User: What surface does this nanobody cover on its target, a fungal ABM domain-containing protein?

Target: MPEVHIIAIFTPRLGKVERVKELLIAQCREVHEKEDYALRFLVTEQIDVDVPELALFETYTSMDDTDRHLKEPHFLTMSKILAEEDLLSKKTYVARTVTTAGFDLDREFRSQ

Starting nanobody: QVQLQESGGGLVQAGGSLRLSCTVSGRTGSNYYDGWFRQAAGKGREFVAAMSSIGGLTYHTDSVKGRFTISKDSAKNTMYLQMNSLKPEDTAVYYCAHTDSAFPTLNPDDVDNWGQGTQVTVSS

Modelled complex:
């Protein structure tokens, strides 16, 4: 089964960027420690803008593992906090994808 | 493509109960929030309650906590709002809402699809 990528973009409210970053960094630490099926989890911050969006690049071993990730206690806790503290100015974009072609940091070209 | 149909509204005396239903069809993703908003005469739509498709997470606005309970029956594609201890201030048109995201803002501007609404009137 092919690995599955998640592209997610969080849009914090004005004045809430650091709080959203704090939550996503904490999530990243939990994922690294507890989810050995998560092969990539990068929290990135938009540059050259006044109110940055935060873009996550994630890779899981399978489609089932993306569903497993969404049921983890640390994910559910973060999801609840984001909503209850009203931290986002718009809903988060999420895409689940598979590699069609390209290369990664090893520069080994892959195609399907 | 997402279609929502509310039912269960009506006239009830203060202290009474109603159960709203919303049948949802045509969802295209697995990560969404379905919920309820309400609109009192002369006001905007305000959040009441929502349920995540994931993990059973629910949210209720402070003014309804302990009185309203959101739930679902996945076999029937139906979401419910159980409304107990109703107050005249709960009088509004109640809208079922679908938001195609795991992380909605719970604001009406983020809702992707709305139902037609059902009137709830609470008399003194």
């Amino acid at each position: 089964m092919p690995e599955v990528h998640i592209i997610a973009i969080f849009t914090p409210r004005l004045g809430k960027v650091e709080r959203v970053k704090e939550l996503l960094i904490a999530q990243c630490r939990e994922v690294h420690e507890k989810e050995d099926y998560a092969l990539r989890f990068l929290v990135t911050e938009q540059i050259d803008v006044d109110v940055p969006e935060l873009a996550l690049f994630e890779t899981y071993t399978s489609m089932d593992d993306t569903d497993r990730h969404l049921k983890e206690p640390h994910f559910l806790t973060m999801s609840k906090i984001l909503a209850e503290e009203d931290l986002l100015s718009k809903k988060t974009y999420v895409a689940r994808t598979v590699t069609t072609a390209g290369f990664d940091l090893d520069r080994e070209f892959r195609s399907q | 493509q997402v279609q929502l149909q509310e039912s269960g509204g009506g006239l009830v005396q203060a202290g009474g109960s109603l159960r709203l239903s919303c049948t949802v069809s045509g969802r295209t993703g697995s990560n969404y929030y379905d919920g309820w908003f309400r609109q009192a005469a002369g006001k905007g739509r305000e959040f009441v309650a929502a349920m995540s498709s994931i993990g059973g997470l629910t949210y209720h606005t402070d003014s309804v906590k302990g009185r309203f309970t959101i739930s679902k029956d996945s076999a029937k594609n139906t979401m419910y709002l159980q409304m107990n201890s109703l107050k005249p201030e709960d009088t509004a048109v109640y809208y079922c809402a679908h938001t195609d995201s795991a992380f909605p803002t719970l604001n009406p501007d983020d809702v992707d699809n709305w139902g037609q609404g059902t009137q709830v009137t609470v008399s003194s």

Reply: It covers a helical stretch, neighbouring strands and loops. The target's Phe10, Phe75, Met78 and Leu82 form a hydrophobic patch, with Lys80 and Glu84 along the helix and Lys90 and Lys91 in a loop. Numbering is sequential along each chain, rather than by antibody convention. All structures and binding effects here come from computation, with no measurements behind them.

User: What does F103W+L106T do? In the binder's CDR3, Phe103 nestles against the target's Phe10, Phe75, Met78, Ser79, Leu82 and Thr92, sharing a backbone hydrogen bond with Thr92. Leu106 grazes target Ala83.

Reply: Predicted affinity is lower than for the starting design. The variant has no reliable placement, so its contacts are unknown. Tryptophan may be too bulky, though either change could be responsible.

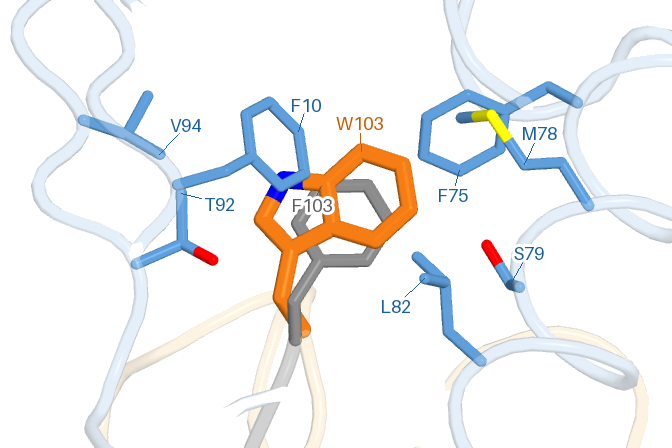
F103W near target Phe10, Phe75, Met78 and Leu82, with the old side chain gray, the new one orange and target residues blue. Throughout, dashed lines are the polar contacts of just the one model drawn; the text follows the consensus of the predictions, so the two can differ.

User: And F103Q+D112W? Besides Phe103, this replaces CDR3's Asp112, which forms a salt bridge with target Lys91.

Reply: That gives a large predicted loss and an uncertain binding mode. Plausibly, polar glutamine suits the greasy patch poorly, while tryptophan cannot supply the charge pairing.

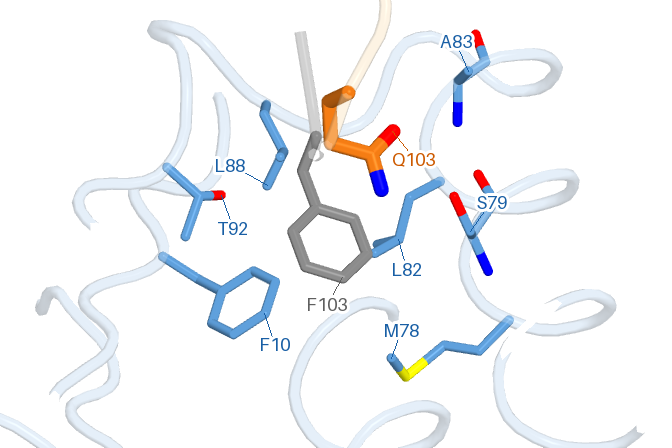
F103Q, overlaid on the earlier pose, near target Phe10, Met78 and Leu82.

User: What about L57P+Y59A in CDR2? Binder Leu57 rests on target Leu76, and Tyr59 lies along target Lys80, Ala83 and Glu84.

Reply: Predicted affinity is lower, and the model cannot settle on an arrangement. Alanine removes a broad contact surface and proline restricts the backbone; either might loosen the hold on the helix.

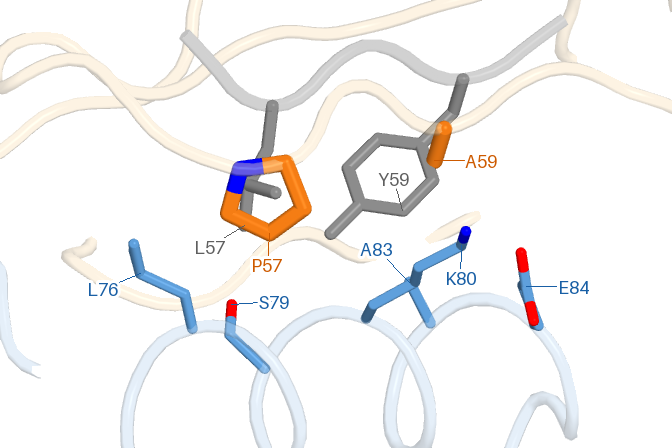
L57P+Y59A beside target Leu76, Lys80, Ala83 and Glu84.

User: Suppose that same tyrosine on the helix gets Y59W alone?

Reply: Predicted affinity is essentially unchanged, and the starting design remains the current lead. Trp59 meets the same three target residues, suggesting that another large aromatic can do the job.

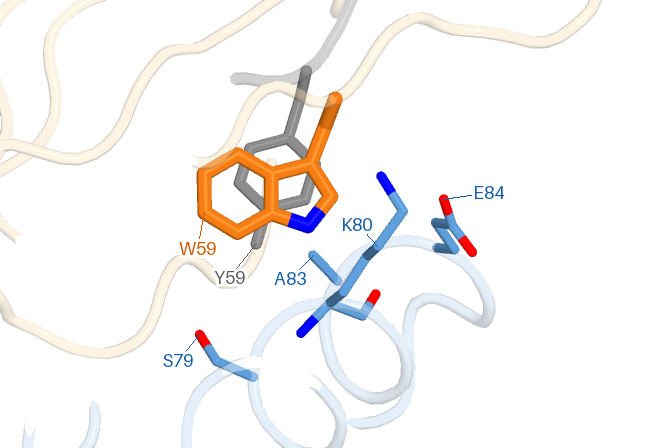
Y59W beside target Lys80, Ala83 and Glu84.

User: How does S101P+N107S fare? In CDR3, Ser101 touches target Lys91 and hydrogen-bonds to the Thr92 backbone, while Asn107 skims target Arg13.

Reply: It brings a predicted loss, with no dependable pose. Proline lacks serine's hydroxyl and could distort the loop, but its effect is not isolated.

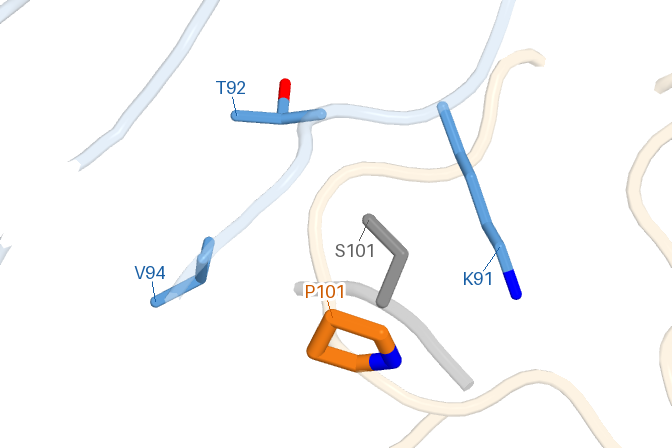
S101P near target Lys91, Thr92 and Val94.

User: What happens with L57S+Y59D, at the binder positions facing target Leu76 and the Lys80 to Glu84 stretch?

Reply: Predicted affinity is much lower, and the placement is unresolved. Both changes give up hydrophobic surface, and aspartate might also be repelled by the target's Glu84.

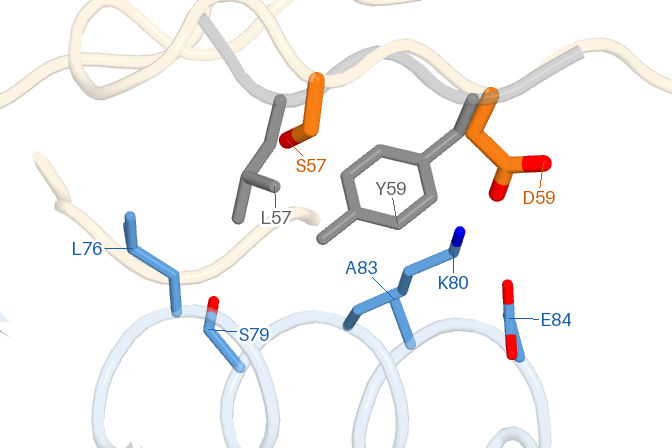
L57S+Y59D beside target Leu76, Lys80, Ala83 and Glu84.

User: Take F103L+L106E, replacing the binder's ring in the hydrophobic patch and its leucine near target Ala83.

Reply: The predicted loss is large, with no trustworthy complex to inspect. Leucine may underfill the patch, or the added charge may be unwelcome.

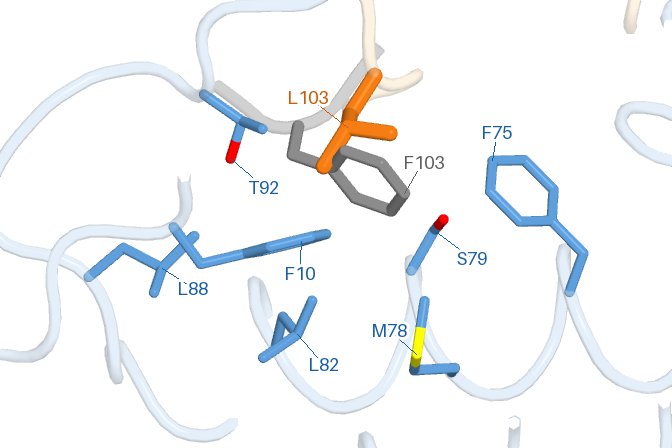
F103L near target Phe10, Phe75, Met78 and Leu82.

User: And F103I+P104N? Binder Pro104, next to that ring, only brushes target Ala83 and Lys91.

Reply: Here predicted affinity is far lower, and the docking is unclear. Branched isoleucine probably cannot mimic a flat ring, although replacing proline could also unsettle the loop.

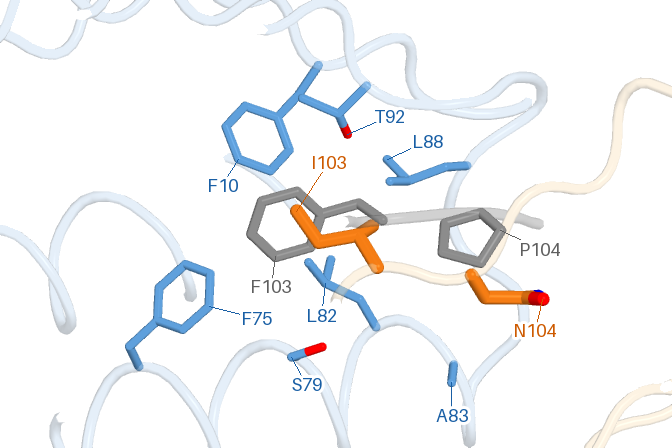
F103I+P104N near target Phe10, Phe75, Leu82 and Ala83.

User: What does F103W do by itself in the hydrophobic patch?

Reply: It produces a large predicted loss and no convincing pose. Aromatic character alone appears insufficient, and phenylalanine's size and shape probably matter. Why the earlier pairing with L106T fares less badly is unexplained.

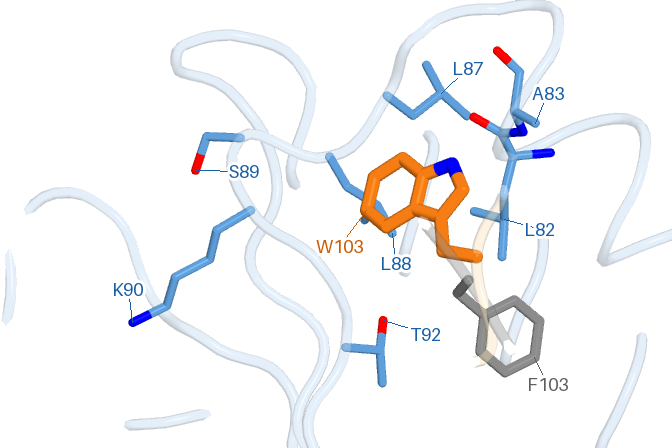
F103W, overlaid on the earlier pose, near target Leu82, Leu88 and Thr92.

User: How about D100K+S101Q? Binder Asp100 lightly contacts target Lys91, and Ser101 touches Lys91 and Thr92.

Reply: Predicted affinity is much lower, leaving the contacts undetermined. Reversing the charge beside the target's lysines could cause repulsion, and glutamine may crowd serine's spot.

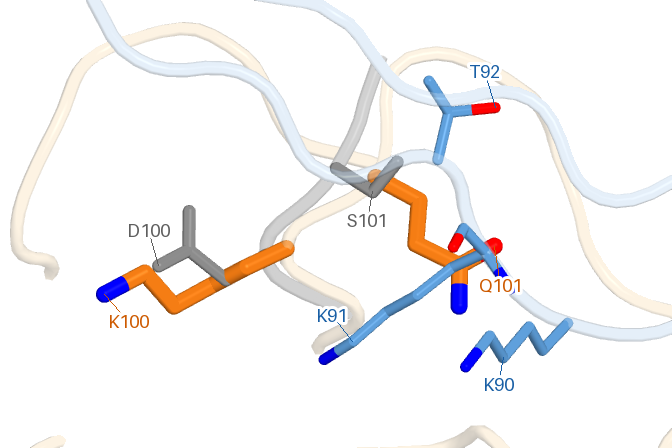
D100K+S101Q, overlaid on the earlier pose, near target Lys90, Lys91 and Thr92.

User: What comes of P104I+N107R? Both binder residues make only glancing contacts, Pro104 with target Ala83 and Lys91, and Asn107 with Arg13.

Reply: Predicted affinity is higher, and this variant becomes the current lead. Ile104 stays marginal, while Arg107 forms a salt bridge with target Asp86 and hydrogen-bonds to the backbone of Leu88 and Ser89. These bonds may outweigh its closeness to positive Arg13, though neither change is tested alone. Binder Asn31, Ile54 and Ala102 also pick up target Leu70, Lys71 and Phe75 respectively, while Leu57 leaves Leu76.

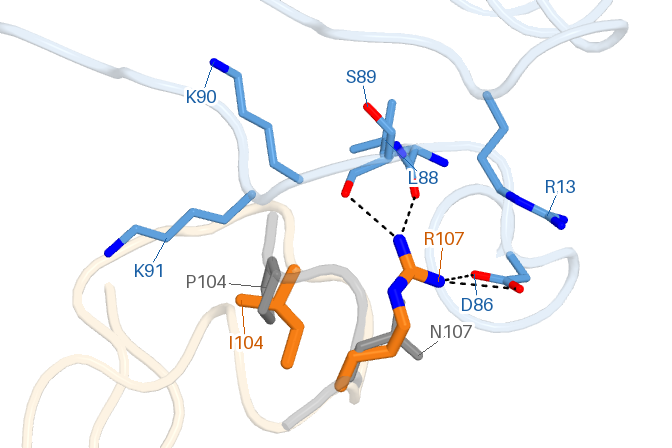
P104I+N107R near target Arg13, Asp86, Leu88 and Ser89.

User: On that new lead, what does S101T+F103L do? Both original binder residues bond to target Thr92, and Phe103 occupies the patch.

Reply: A large predicted loss follows, without a credible pose. Both variants carrying Leu103 fare badly, which points toward the missing ring, but threonine's extra methyl could contribute.

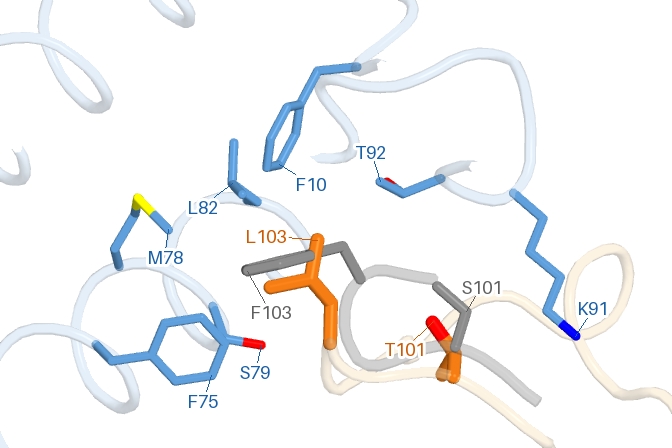
S101T+F103L near target Phe10, Phe75, Lys91 and Thr92.

User: And Y59K+S101Y, changing the binder's tyrosine on the helix and its serine beside target Lys91 and Thr92?

Reply: Predicted affinity is lower. Lys59 makes no lasting contact. Tyr101 leans on target Lys91 and Thr92, but binder Phe103 loses its contact and hydrogen bond with Thr92, and Thr105 leaves target Leu88. The bulky ring may displace CDR3 while CDR2 loses grip.

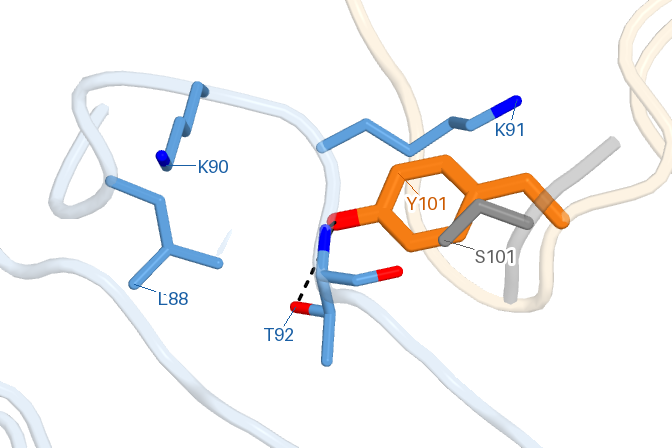
S101Y near target Leu88, Lys90, Lys91 and Thr92.

User: What if D112Y alone replaces the binder aspartate paired with target Lys91?

Reply: The result is a large predicted loss, and the binder's position becomes uncertain. Tyrosine cannot form that salt bridge, so the charge likely matters, though added bulk may hurt too.

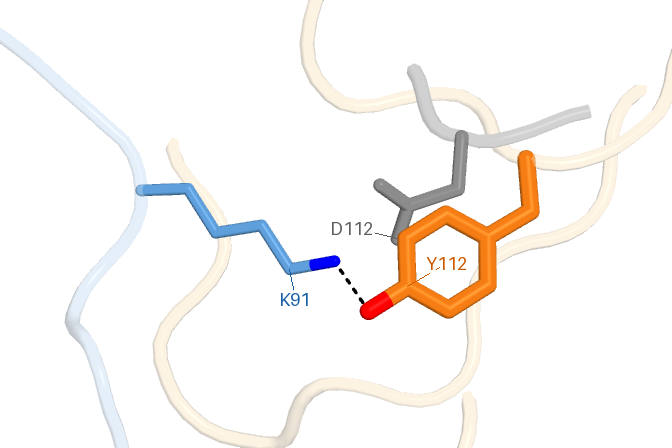
D112Y beside target Lys91.

User: How does Y33E+D110I compare? CDR1's Tyr33 hydrogen-bonds to target Ser79. CDR3's Asp110 lies against Lys90 and Lys91, bonding to the Lys91 backbone.

Reply: Predicted affinity is far lower, with no well-defined complex. Isoleucine removes a hydrogen-bonding acid beside two lysines, a plausible cause, but Glu33 may share the blame.

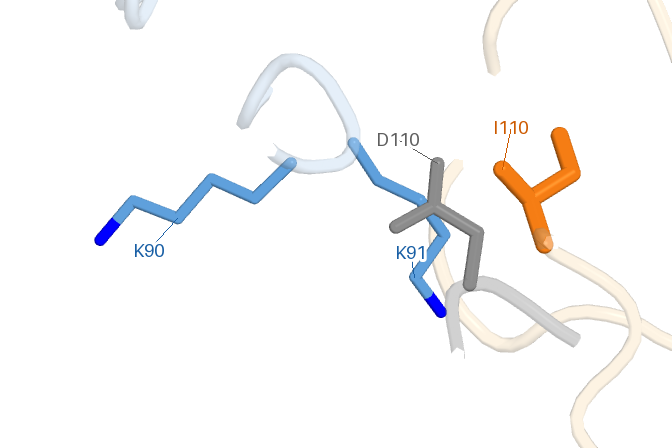
D110I beside target Lys90 and Lys91.

User: What about G29S? This CDR1 glycine has no consistent contact with the target.

Reply: It yields a predicted gain and joins P104I+N107R in the current lead. Ser29 also stays clear of the target, although binder Leu57 regains target Leu76. The contacts offer no direct explanation; serine might restrain a flexible loop.

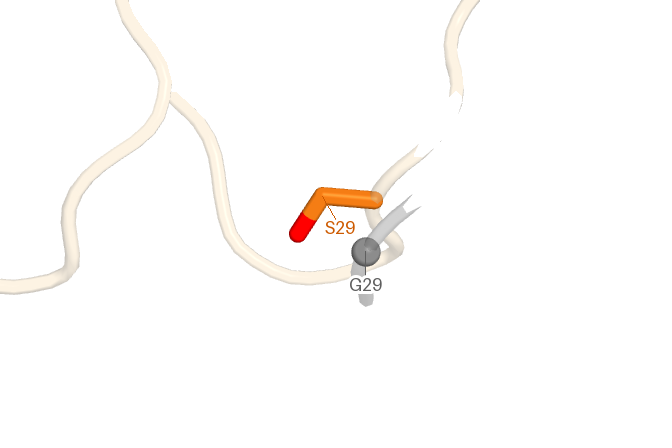
G29S, with no target residue close enough to be drawn.

User: And Y33R+Y59F, replacing the binder tyrosines that meet target Ser79 and the Lys80 to Glu84 stretch?

Reply: Predicted affinity is lower than the current lead's. Arg33 scarcely reaches Ser79, and Phe59 keeps Lys80 and Glu84 but loses Ala83, which binder Ile104 now contacts. Binder Ser101 and Phe103 lose their hydrogen bonds to Thr92, and Thr105 leaves Leu88. CDR3 may shift without enough compensation, but the cause is not isolated.

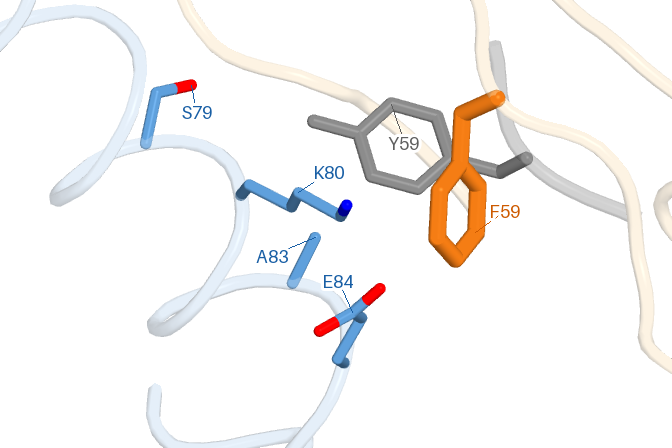
Y59F beside target Ser79, Lys80, Ala83 and Glu84.

User: What does Y33V+A102V do? Binder Tyr33 hydrogen-bonds to target Ser79, as does the backbone of CDR3's Ala102.

Reply: Predicted affinity is much higher, making this the current lead. Val33 has no persistent target contact, while Val102 fits against the target's Phe75 and Val94. Binder Leu57, Thr99 and Ile104 gain target Ser79, Lys91 and Ala83 respectively. Tyr59 leaves Lys80, and the two hydrogen bonds to Thr92 disappear. Broader hydrophobic contact may more than repay those bonds, perhaps with the smaller Val33 making room, but the credit belongs to the pair.

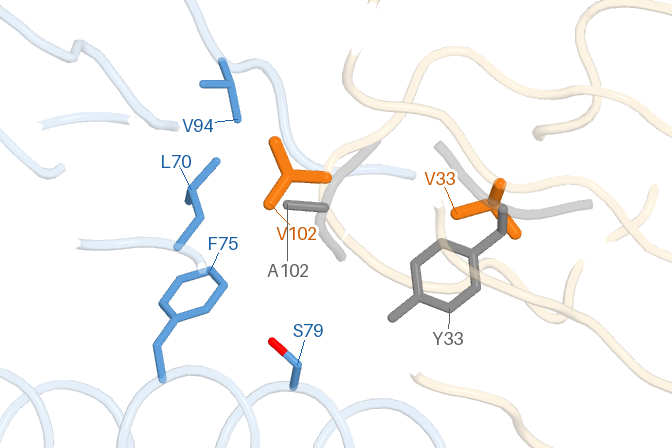
Y33V+A102V near target Leu70, Phe75, Ser79 and Val94.

User: Which design is best overall?

Reply: The one carrying G29S+Y33V+A102V+P104I+N107R. Its predicted affinity is far higher than the starting design's, and its interface is modelled with confidence.

Final nanobody: QVQLQESGGGLVQAGGSLRLSCTVSGRTSSNYVDGWFRQAAGKGREFVAAMSSIGGLTYHTDSVKGRFTISKDSAKNTMYLQMNSLKPEDTAVYYCAHTDSVFITLRPDDVDNWGQGTQVTVSS

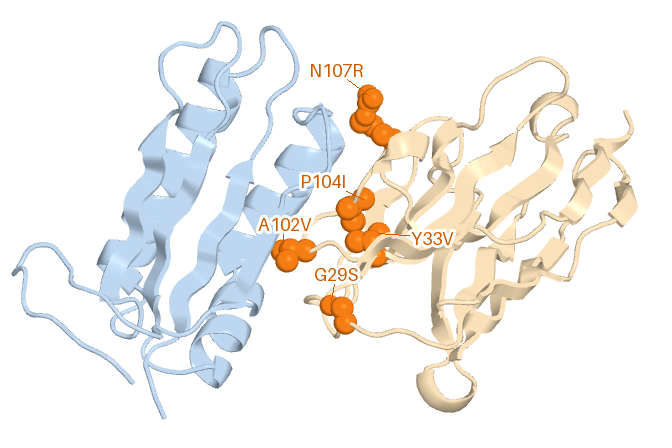
The whole final complex, with the target pale blue, the binder pale orange and side chains differing from the start as orange spheres.

User: So what does this target want from a binder?

Reply: The predictions favor phenylalanine at binder position 103, filling the patch around target Phe10, Phe75, Met78 and Leu82. Every variant replacing it has lower predicted affinity. Valine at 102, introduced with Val33, extends the hydrophobic contact to target Val94.

Around target Lys90 and Lys91, they favor the binder's aspartates, most clearly Asp112, with Asp100 and Asp110 supported only by paired changes. A small serine appears to suit position 101. Arg107, introduced with Ile104, reaches the target's loop, keeping its bond to the Ser89 backbone in the final model but not its Asp86 salt bridge.

Along the helix, they favor tyrosine or tryptophan at binder position 59, with hydrophobic Ile54 and Leu57 retained. Serine at 29 seems to help indirectly.

The predictions argue against resizing the ring at 103, removing acids near the target's lysines, crowding position 101, or putting small or charged side chains at 59, though much of that evidence comes from paired changes. The hydrogen bonds to target Thr92 appear dispensable when other contacts improve.